# Fitting a Minibinder to a Thioredoxin Family Protein

Let's begin with the surface our binder covers. It belongs to a thioredoxin family protein from Bacteroidota, and it spans several helices and their neighbouring loops, mixing acidic side chains with nonpolar patches of proline, methionine and aromatic rings.

Here is the target: MVNINEKIHHLNHKLSLPDFEDILNSKPAFMLYFYNDICGVCKTLLPRVKSLIETEFPEILLIHINTDTNRELAGQLRMLSVPGIILFMDGKEIFRSNGMISMDEFQSQIARPYKIMFD

And here is the starting minibinder, 93 residues long: VNLPEHEYSEEQLVSVIQNLHVLVWKFRKRIPGRAVARKRLKETRRRLKAGASSAEVVRELRGVIDSVAGQLSPEDRAEVERQARLIFAEAAQ

Structure prediction before any mutation:
């Protein structure tokens, strides 16, 4: 299986709609993290999200999406502000968040659907 | 399993470990020891963050892969080993 994070990085953080559909149909769980280069909050929040996913939810693939270079995807998903987060599981959107969210609230939103799917 | 010879960075090995979690999950219905493999991957990440060497981490990850592969049919074993090699090779790029 090809590492989707590596593909996205090489494509200058561009994820075409076909690539998104491929991920949606092939990955059991993934999370899109939306940012742009001028969003200071995005830069401080991302390491915390990454650490949480890596330690507590390792089966969730984290994909960071620059909204300036992925306007079509962001528009199709109606992600109009950053930071933005959308969790997908089993081909379905599970939840989303825009703006600041506490890490505790974020973890609580992920924990139950994650346990159902992976435990 | 035969893995690429490479000096992996911490970030590369974190990525390898995450992809191995997904690989183990994909074969979950065919390995009775999934919980053990999952626990070993989590402990390996913990040791990596605590300063374990690249060589030590790779050796431990090879052990996890071999243990999972050893529980599978020859066809599934070959597929797990192929996917594991790909995970390491892509991380090395």
């Amino acid at each position: 299986m090809v590492n989707i994070n590596e593909k996205i990085h090489h494509l200058n953080h561009k994820l075409s709609l076909p690539d998104f559909e491929d991920i949606l149909n092939s990955k059991p769980a993934f999370m899109l993290y939306f940012y742009n280069d001028i969003c200071g909050v995005c830069k401080t929040l991302l390491p915390r999200v990454k650490s949480l996913i890596e330690t507590e939810f390792p089966e969730i693939l984290l994909i960071h999406i620059n909204t300036d270079t992925n306007r079509e995807l962001a528009g199709q998903l109606r992600m109009l502000s950053v930071p933005g987060i959308i969790l997908f599981m089993d081909g379905k959107e599970i939840f989303r968040s825009n703006g600041m969210i506490s890490m505790d609230e974020f973890q609580s939103q992920i924990a139950r659907p994650y346990k159902i799917m992976f435990d | 399993v035969n893995l690429p010879e490479h000096e992996y960075s911490e970030e590369q090995l974190v990525s390898v470990i995450q992809n191995l979690h997904v690989l183990v999950w994909k074969f979950r219905k065919r390995i009775p020891g999934r919980a053990v493999a999952r626990k070993r991957l989590k402990e390996t990440r913990r040791r990596l963050k605590a300063g374990a060497s690249s060589a030590e981490v790779v050796r431990e990850l090879r052990g996890v892969i071999d243990s999972v592969a050893g529980q599978l049919s020859p066809e599934d074993r070959a597929e797990v080993e192929r996917q594991a090699r790909l995970i390491f090779a892509e991380a090395a790029q």

The binder's first helix lies across the target's Glu54, Pro58, Glu59 and Pro28, reaching Met117 and Phe118. Its second helix brings positive charges toward the target's Glu54, Glu59 and Asp119, and its fourth passes the target's Glu6.

Every structure and outcome we discuss reflects how a prediction model sees the interface, and none is a laboratory measurement. Each trial makes substitutions in the best design so far, which we call the reference, and is compared with it.

## The first helix

Trial 1 changes histidine 21 to tryptophan, and the variant ranks worse. In the reference, the binder's His21 rests against the target's loop residues Pro58 and Glu59. With tryptophan, the binder has no reliable placement. The larger double ring may not fit against that loop, and we keep the starting design.

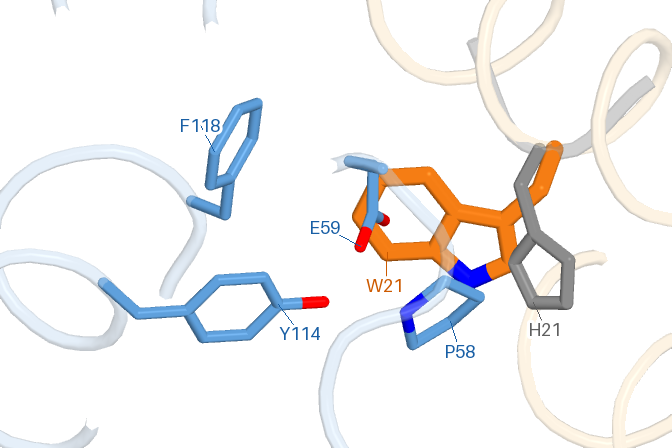
Histidine 21 to tryptophan is overlaid on the reference pose, with the old side chain gray, the new one orange, and the target's Pro58, Glu59, Tyr114 and Phe118 blue. Throughout, dashed lines are the polar contacts of just the one model drawn; the text follows the consensus of the predictions, so the two can differ.

Trial 2 combines valine 14 to lysine, serine 15 to leucine and tryptophan 25 to phenylalanine, for a predicted loss. The binder's Val14 normally leans on the target's Glu54, Ser15 has no regular partner, and Trp25 covers the target's Pro28, Met117 and Phe118. The variant's position is uncertain. Phenylalanine may cover that nonpolar patch less fully, but we cannot separate the substitutions.

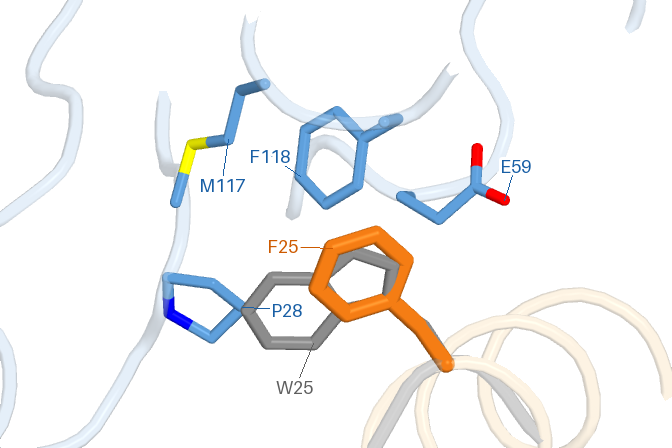
Tryptophan 25 to phenylalanine is overlaid beside the target's Pro28, Met117 and Phe118.

## The fourth helix alongside the first

In trial 3 we have lysine 26 to arginine, glutamine 83 to glutamate and glutamate 90 to leucine. This ranks better. Binder positions 26 and 83 make no consistent target contact before or after. Glu90, however, sits near the target's Glu6, another negative charge, whereas Leu90 nestles against the target's Asn5 and Glu6. Relief of repulsion is plausible, though not isolated. All three substitutions enter the reference.

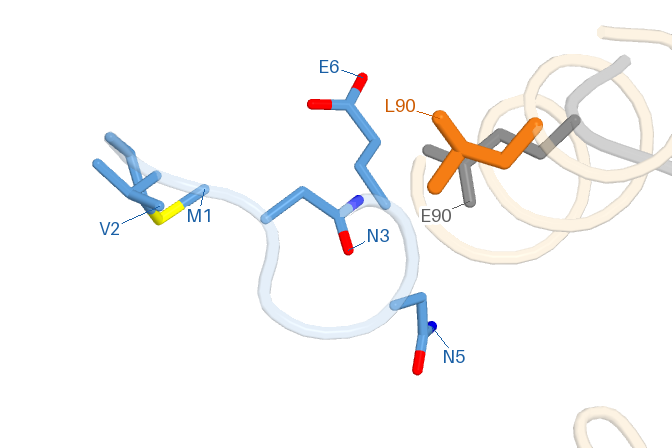
Glutamate 90 to leucine appears with the target's Asn3, Asn5 and Glu6.

Trial 4 takes glutamine 18 to methionine, histidine 21 to phenylalanine and leucine 90 to methionine. Predicted binding is far weaker. The binder's Gln18, on the first helix, hydrogen bonds to the backbone of the target's Ile60 and lies against its Leu61. Methionine lacks the amide for that bond. The contacts of His21 and Leu90 are also at stake, however, and no dependable arrangement emerges to tell us which matters.

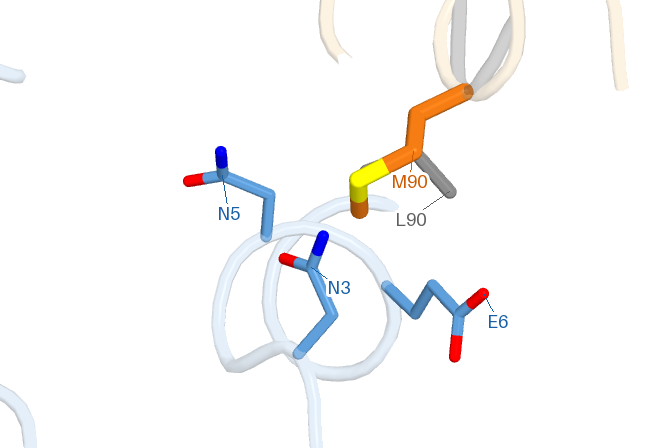
Leucine 90 to methionine is overlaid near the target's Asn3, Asn5 and Glu6.

Trial 5 makes glutamine 18 to methionine, histidine 21 to serine and glutamine 93 to phenylalanine, and the predicted loss is large. The binder cannot be placed with confidence. Its Gln18 amide is gone again, and serine offers the target's Pro58 and Glu59 less surface than histidine does. The binder's terminal Gln93 only grazes the target's Glu6, making it a less likely cause.

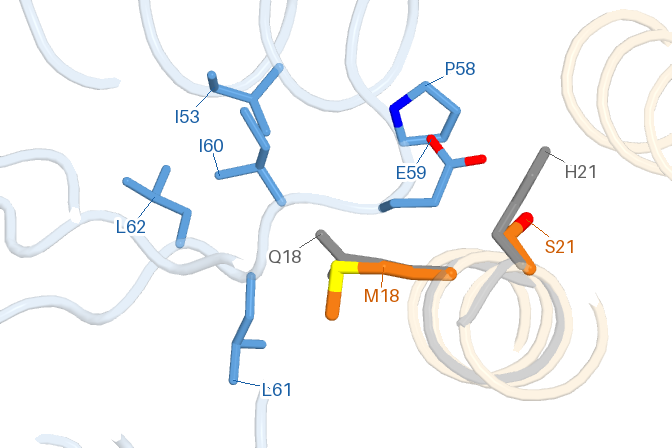
Glutamine 18 to methionine and histidine 21 to serine are overlaid along the target's Pro58 through Leu62.

Trial 6, with valine 14 to serine, glutamine 18 to leucine and leucine 90 to valine, ranks far worse. The side chains facing the target's Glu54 and Glu6 shrink, and leucine cannot reproduce glutamine's hydrogen bond to the target's Ile60. The docking becomes doubtful. Binder position 18 is a recurring suspect, although so far it has always changed in company.

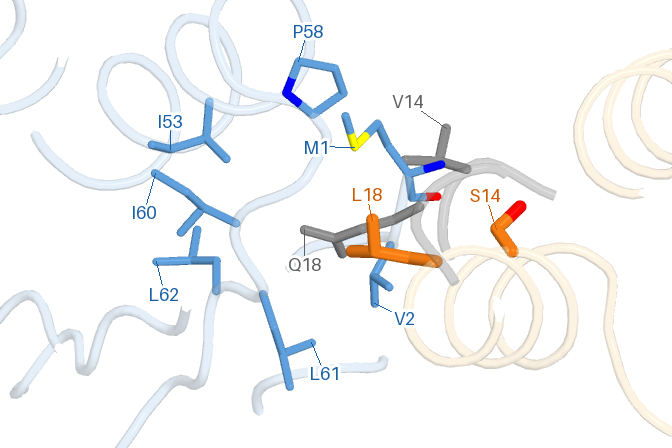
Glutamine 18 to leucine and valine 14 to serine appear with the target's Ile53, Pro58, Ile60 and Leu61.

## Around the target's Glu59 and Ile60

Trial 7 is a single substitution, arginine 38 to asparagine, and it brings a large predicted loss. From the second helix, the binder's Arg38 forms a salt bridge with the target's Glu59 and a hydrogen bond with its Tyr114. Asparagine is neutral and probably too short to reach, and the model finds no convincing complex.

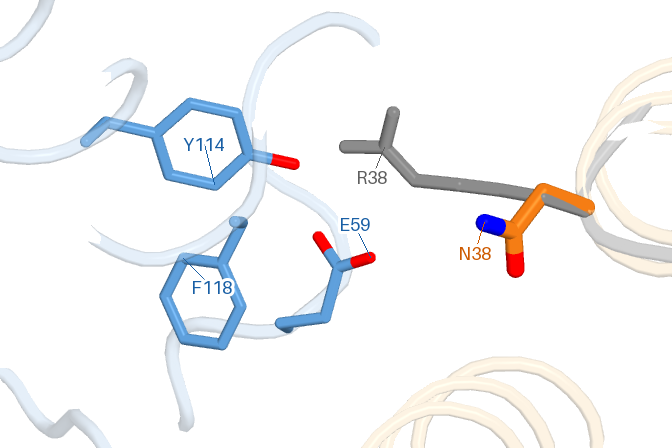
Arginine 38 to asparagine is overlaid opposite the target's Glu59, Tyr114 and Phe118.

Trial 8 changes only glutamine 18 to glycine. The variant ranks far worse. Glycine has no side chain to offer the target's Ile60 backbone or Leu61, and the binder's location is unresolved. Now we see that position 18 matters by itself, although glycine might also loosen the helix.

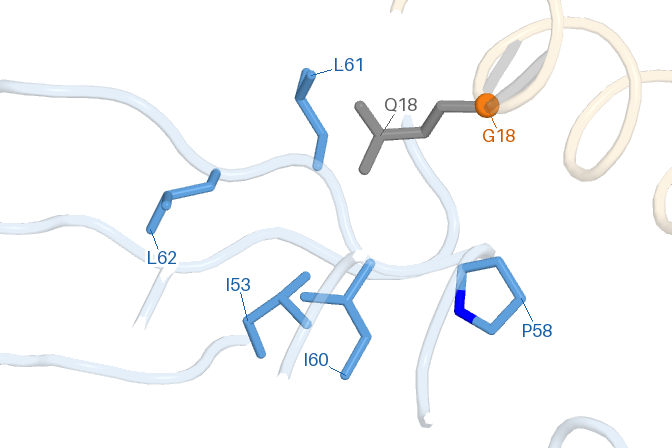
Glutamine 18 to glycine is overlaid by the target's Ile53, Pro58, Ile60 and Leu61.

With arginine 34 to valine in trial 9, expected binding is much weaker. The binder's Arg34 reaches from the second helix to hydrogen bond with the backbone of the target's Phe118. Valine's short hydrocarbon side chain cannot donate that bond, which may be why no trustworthy pose remains.

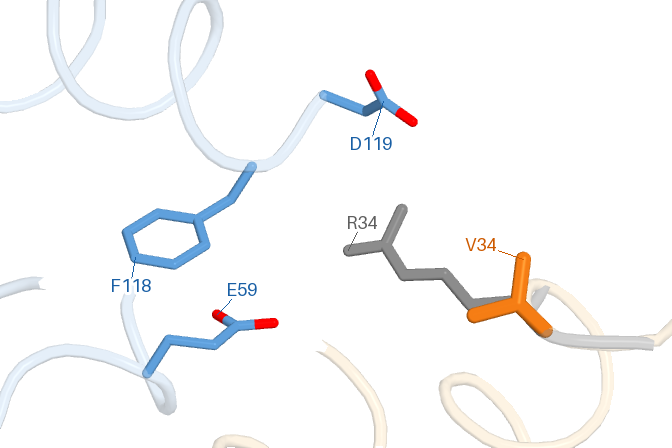
Arginine 34 to valine is overlaid near the target's Glu59, Phe118 and Asp119.

Trial 10 takes arginine 38 to histidine and ranks far worse. Histidine can form hydrogen bonds, but like asparagine it is shorter than arginine, and it is mostly uncharged. The placement is again unreliable, suggesting that the target's Glu59 and Tyr114 call for reach and positive charge. Our reference still comes from trial 3.

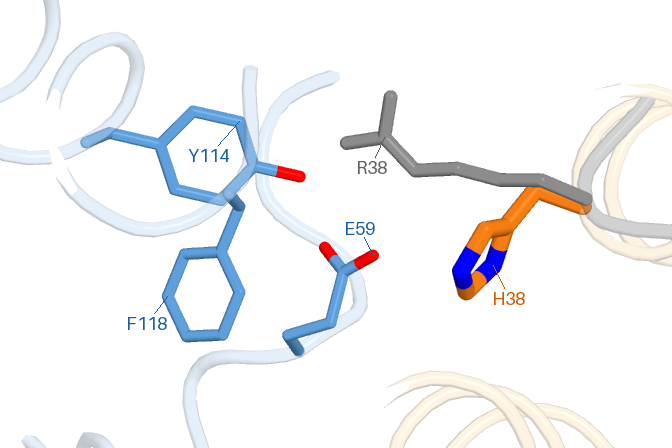
Arginine 38 to histidine is overlaid beside the target's Glu59, Tyr114 and Phe118.

## The target's Leu61 and its amino-terminal helix

Trial 11 brings asparagine 19 to histidine, glutamate 83 to glutamine and leucine 90 to alanine. The result is a predicted gain. On the binder's first helix, Asn19 only brushes the target's Lys27, while His19 sets its ring against the target's Leu61. Binder position 83 stays unengaged, and Ala90 keeps contact with the target's Glu6 but gives up Asn5.

Elsewhere, the binder's Arg26 gains a hydrogen bond to the target's Ser26 backbone, Arg34 a salt bridge to the target's Glu59, and Gln93 closer contact with the target's Glu6. The benefit may be spread among these adjustments, and all three substitutions carry forward.

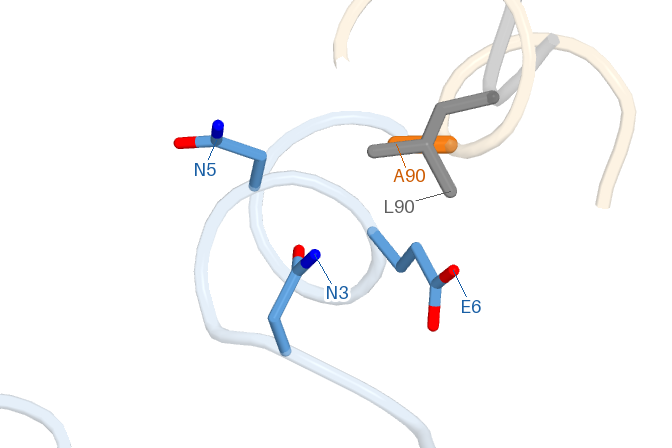
Leucine 90 to alanine appears beside the target's Asn3, Asn5 and Glu6.

Trial 12 combines glutamine 18 to valine, histidine 19 to isoleucine and arginine 45 to glutamine, and predicted binding weakens sharply. In this reference, the binder's Gln18 only skims the target's Ile53, Glu54, Pro58, Ile60 and Leu61, while Arg45 forms a salt bridge with the target's Glu54. The variant has no settled position. Losing that charge could contribute, as could putting adjacent beta-branched residues in a helix.

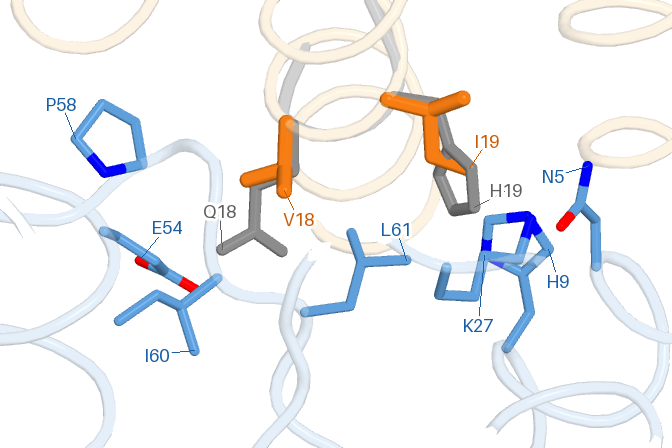
Glutamine 18 to valine and histidine 19 to isoleucine are overlaid near the target's His9, Lys27, Ile60 and Leu61.

For trial 13, the substitutions are glutamine 18 to histidine, arginine 34 to lysine and alanine 91 to valine. They rank far worse, leaving the complex poorly defined. Lysine keeps the charge but lacks the broad guanidinium group with which the binder's Arg34 can serve both Glu59 and the Phe118 backbone of the target. The binder's Ala91 has only glancing contact with the target's His9. With Gln18 also replaced, the cause stays open.

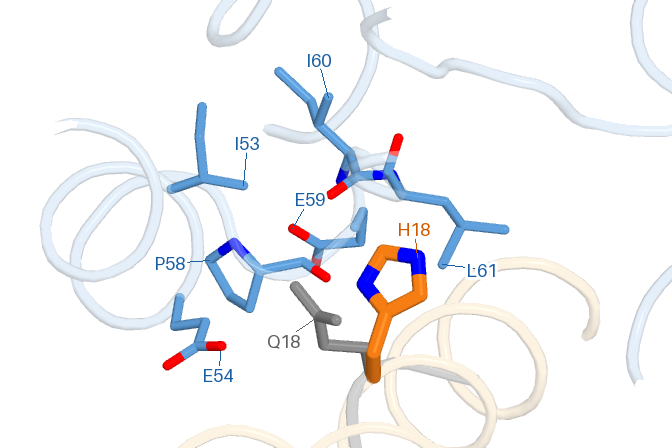
Glutamine 18 to histidine is overlaid among the target's Ile53, Glu54, Pro58, Ile60 and Leu61.

Trial 14 is glutamine 18 to asparagine alone, and we see a large predicted loss. The amide survives, just one carbon closer to the backbone, yet the model no longer places the binder securely. Gln18's light contacts in this reference do not explain so large an effect. Its earlier bond to the target's Ile60 suggests that exact reach may matter.

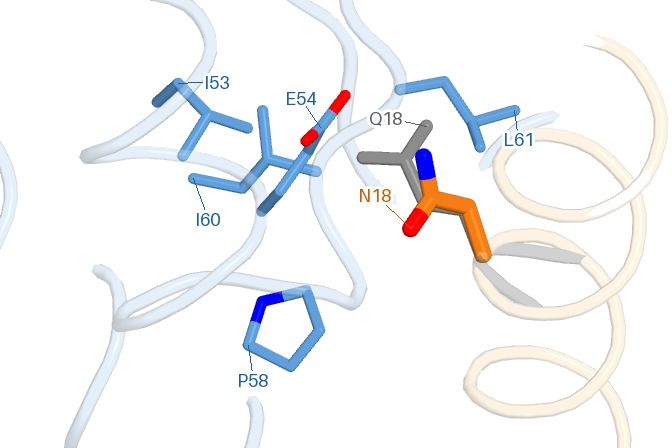
Glutamine 18 to asparagine is overlaid by the target's Ile53, Glu54, Pro58, Ile60 and Leu61.

## The second helix and its neighbours on the first

Trial 15 changes arginine 45 to valine, and predicted binding is stronger. The binder's Arg45 lies along the target's Glu54 and pairs with its charge, whereas Val45 hardly reaches Glu54 and Thr55. The binder's Lys49 now settles against both and takes over the salt bridge, perhaps because the smaller valine leaves it room. Meanwhile, Arg34 loses its bridge to the target's Glu59, and Gln93 loosens from the target's Glu6. This variant becomes the reference.

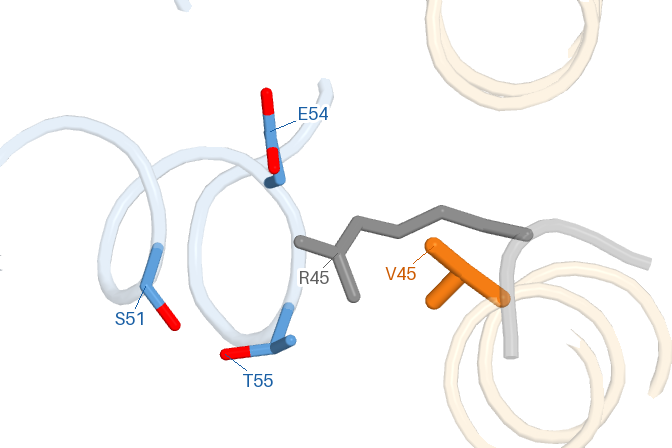
Arginine 45 to valine appears opposite the target's Ser51, Glu54 and Thr55.

Trial 16 makes valine 14 to alanine, serine 15 to alanine and arginine 38 to proline. It ranks far worse. Ala14 merely grazes the target's Glu54, and binder position 15 trades a faint contact with the target's His9 for one with His10. Pro38 keeps none of arginine's links to the target's Glu59, Asp119 and Tyr114, and may distort the helix. The binder shifts, with Trp25 losing its packing and backbone hydrogen bond at the target's Met117, and Arg34 its bond to the target's Phe118.

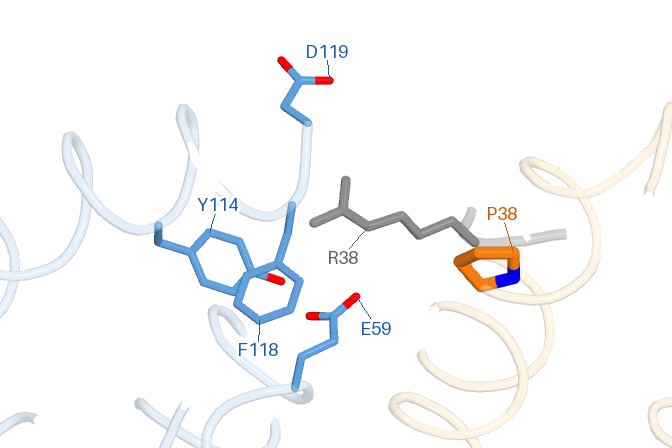
Arginine 38 to proline appears with the target's Glu59, Tyr114, Phe118 and Asp119.

In trial 17, serine 15 to histidine, arginine 34 to phenylalanine and glutamine 93 to tyrosine together give a large predicted loss. None of the new rings finds a lasting partner on the target. The binder's Ser15 and Gln93 have little contact to lose, so Arg34's missing bond to the target's Phe118 backbone is the likeliest explanation, in keeping with trial 9.

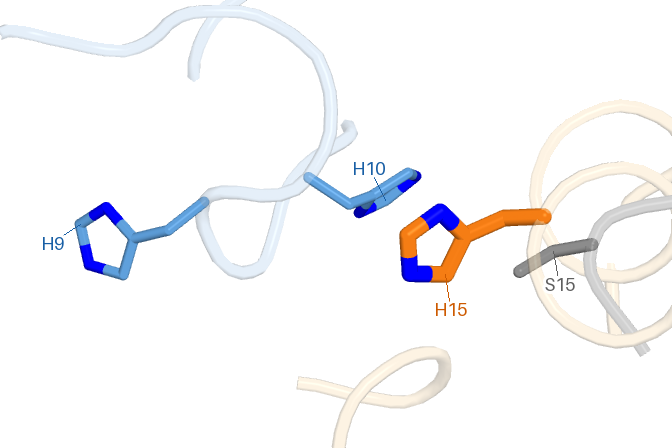
Serine 15 to histidine appears near the target's His9 and His10.

Trial 18 takes tryptophan 25 to valine, arginine 38 to isoleucine and glutamine 93 to histidine. Modelled binding is far weaker, with no clear docking. Valine can supply neither tryptophan's broad surface nor its hydrogen bond to the target's Met117, and isoleucine offers no charge to the target's Glu59 and Asp119. Either could be costly, while the binder's Gln93 is peripheral.

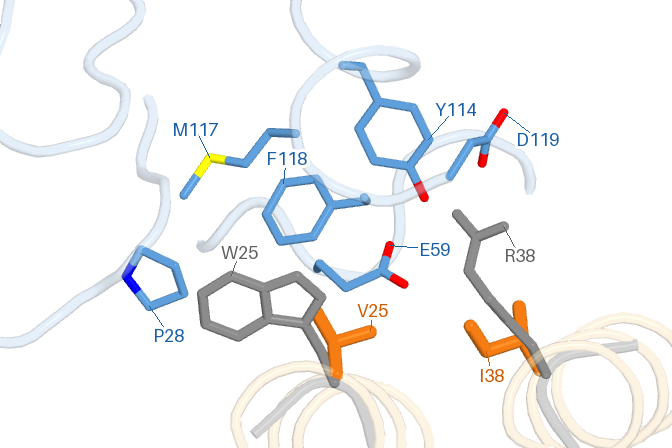
Arginine 38 to isoleucine and tryptophan 25 to valine are overlaid near the target's Pro28, Glu59, Tyr114, Met117 and Asp119.

Trial 19 combines glutamine 18 to tryptophan, histidine 21 to tryptophan and arginine 34 to isoleucine, and ranks far worse. The bulky rings may crowd the target's loop from Pro58 to Ile60, and isoleucine cannot replace arginine's bond to the target's Phe118. No credible pose results. Each of these binder positions has already proved sensitive in the predictions when changed alone.

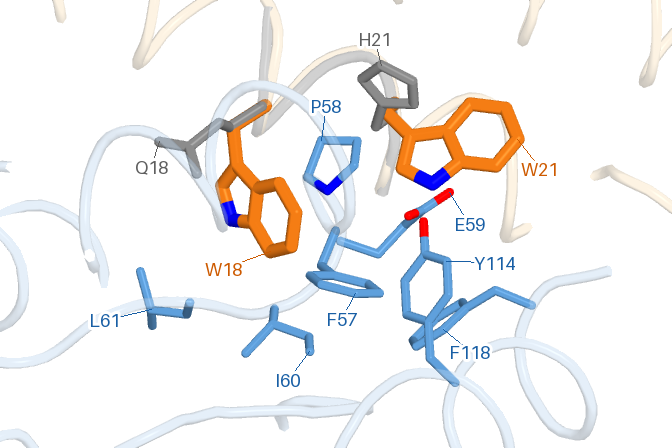
Glutamine 18 to tryptophan and histidine 21 to tryptophan are overlaid along the target's Phe57 through Leu61.

## The whole interface

The best design is the one from trial 15, and it ranks far better than the start. Its net substitutions are asparagine 19 to histidine, lysine 26 to arginine, arginine 45 to valine and glutamate 90 to alanine.

Here is its sequence: VNLPEHEYSEEQLVSVIQHLHVLVWRFRKRIPGRAVARKRLKETVRRLKAGASSAEVVRELRGVIDSVAGQLSPEDRAEVERQARLIFAAAAQ

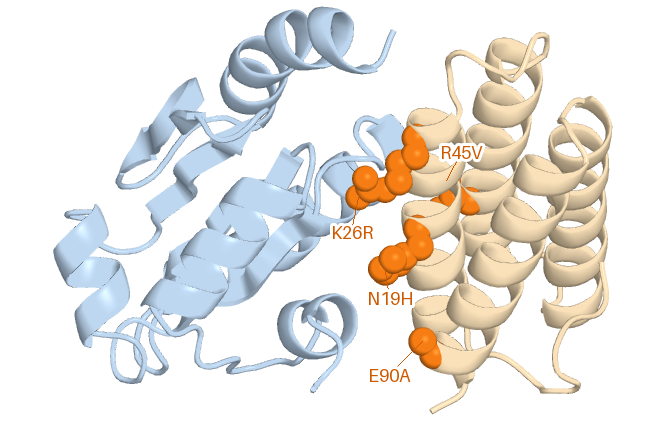
The final complex has the target in pale blue and the binder in pale orange, with side chains that differ from the start as orange spheres.

So what does this target want? On the binder's first helix, the predictions favor glutamine at 18, where even asparagine falls short, and histidine over tryptophan at 21, beside the target's Pro58 and Glu59. They also favor keeping Trp25 over the target's Pro28, Met117 and Phe118, though it is never changed alone. In support, the binder's Val14 and Val22 supply compact packing, His19 now rests on the target's His9, and Arg26 bonds to the target's Ser26 backbone.

On the second helix, they favor long, positive hydrogen bond donors: Arg34 for the target's Phe118 backbone, and Arg38 for its Glu59, Asp119 and Tyr114. A small valine suits position 45, with the binder's Lys49 and Arg46 pairing with the target's Glu54 and Glu56, respectively. At binder position 90, the better-ranked designs carry a neutral side chain.

The predictions argue against shortening those central arginines, replacing Gln18 or adding bulk at position 21, and, more tentatively, against setting a negative charge beside the target's Glu6.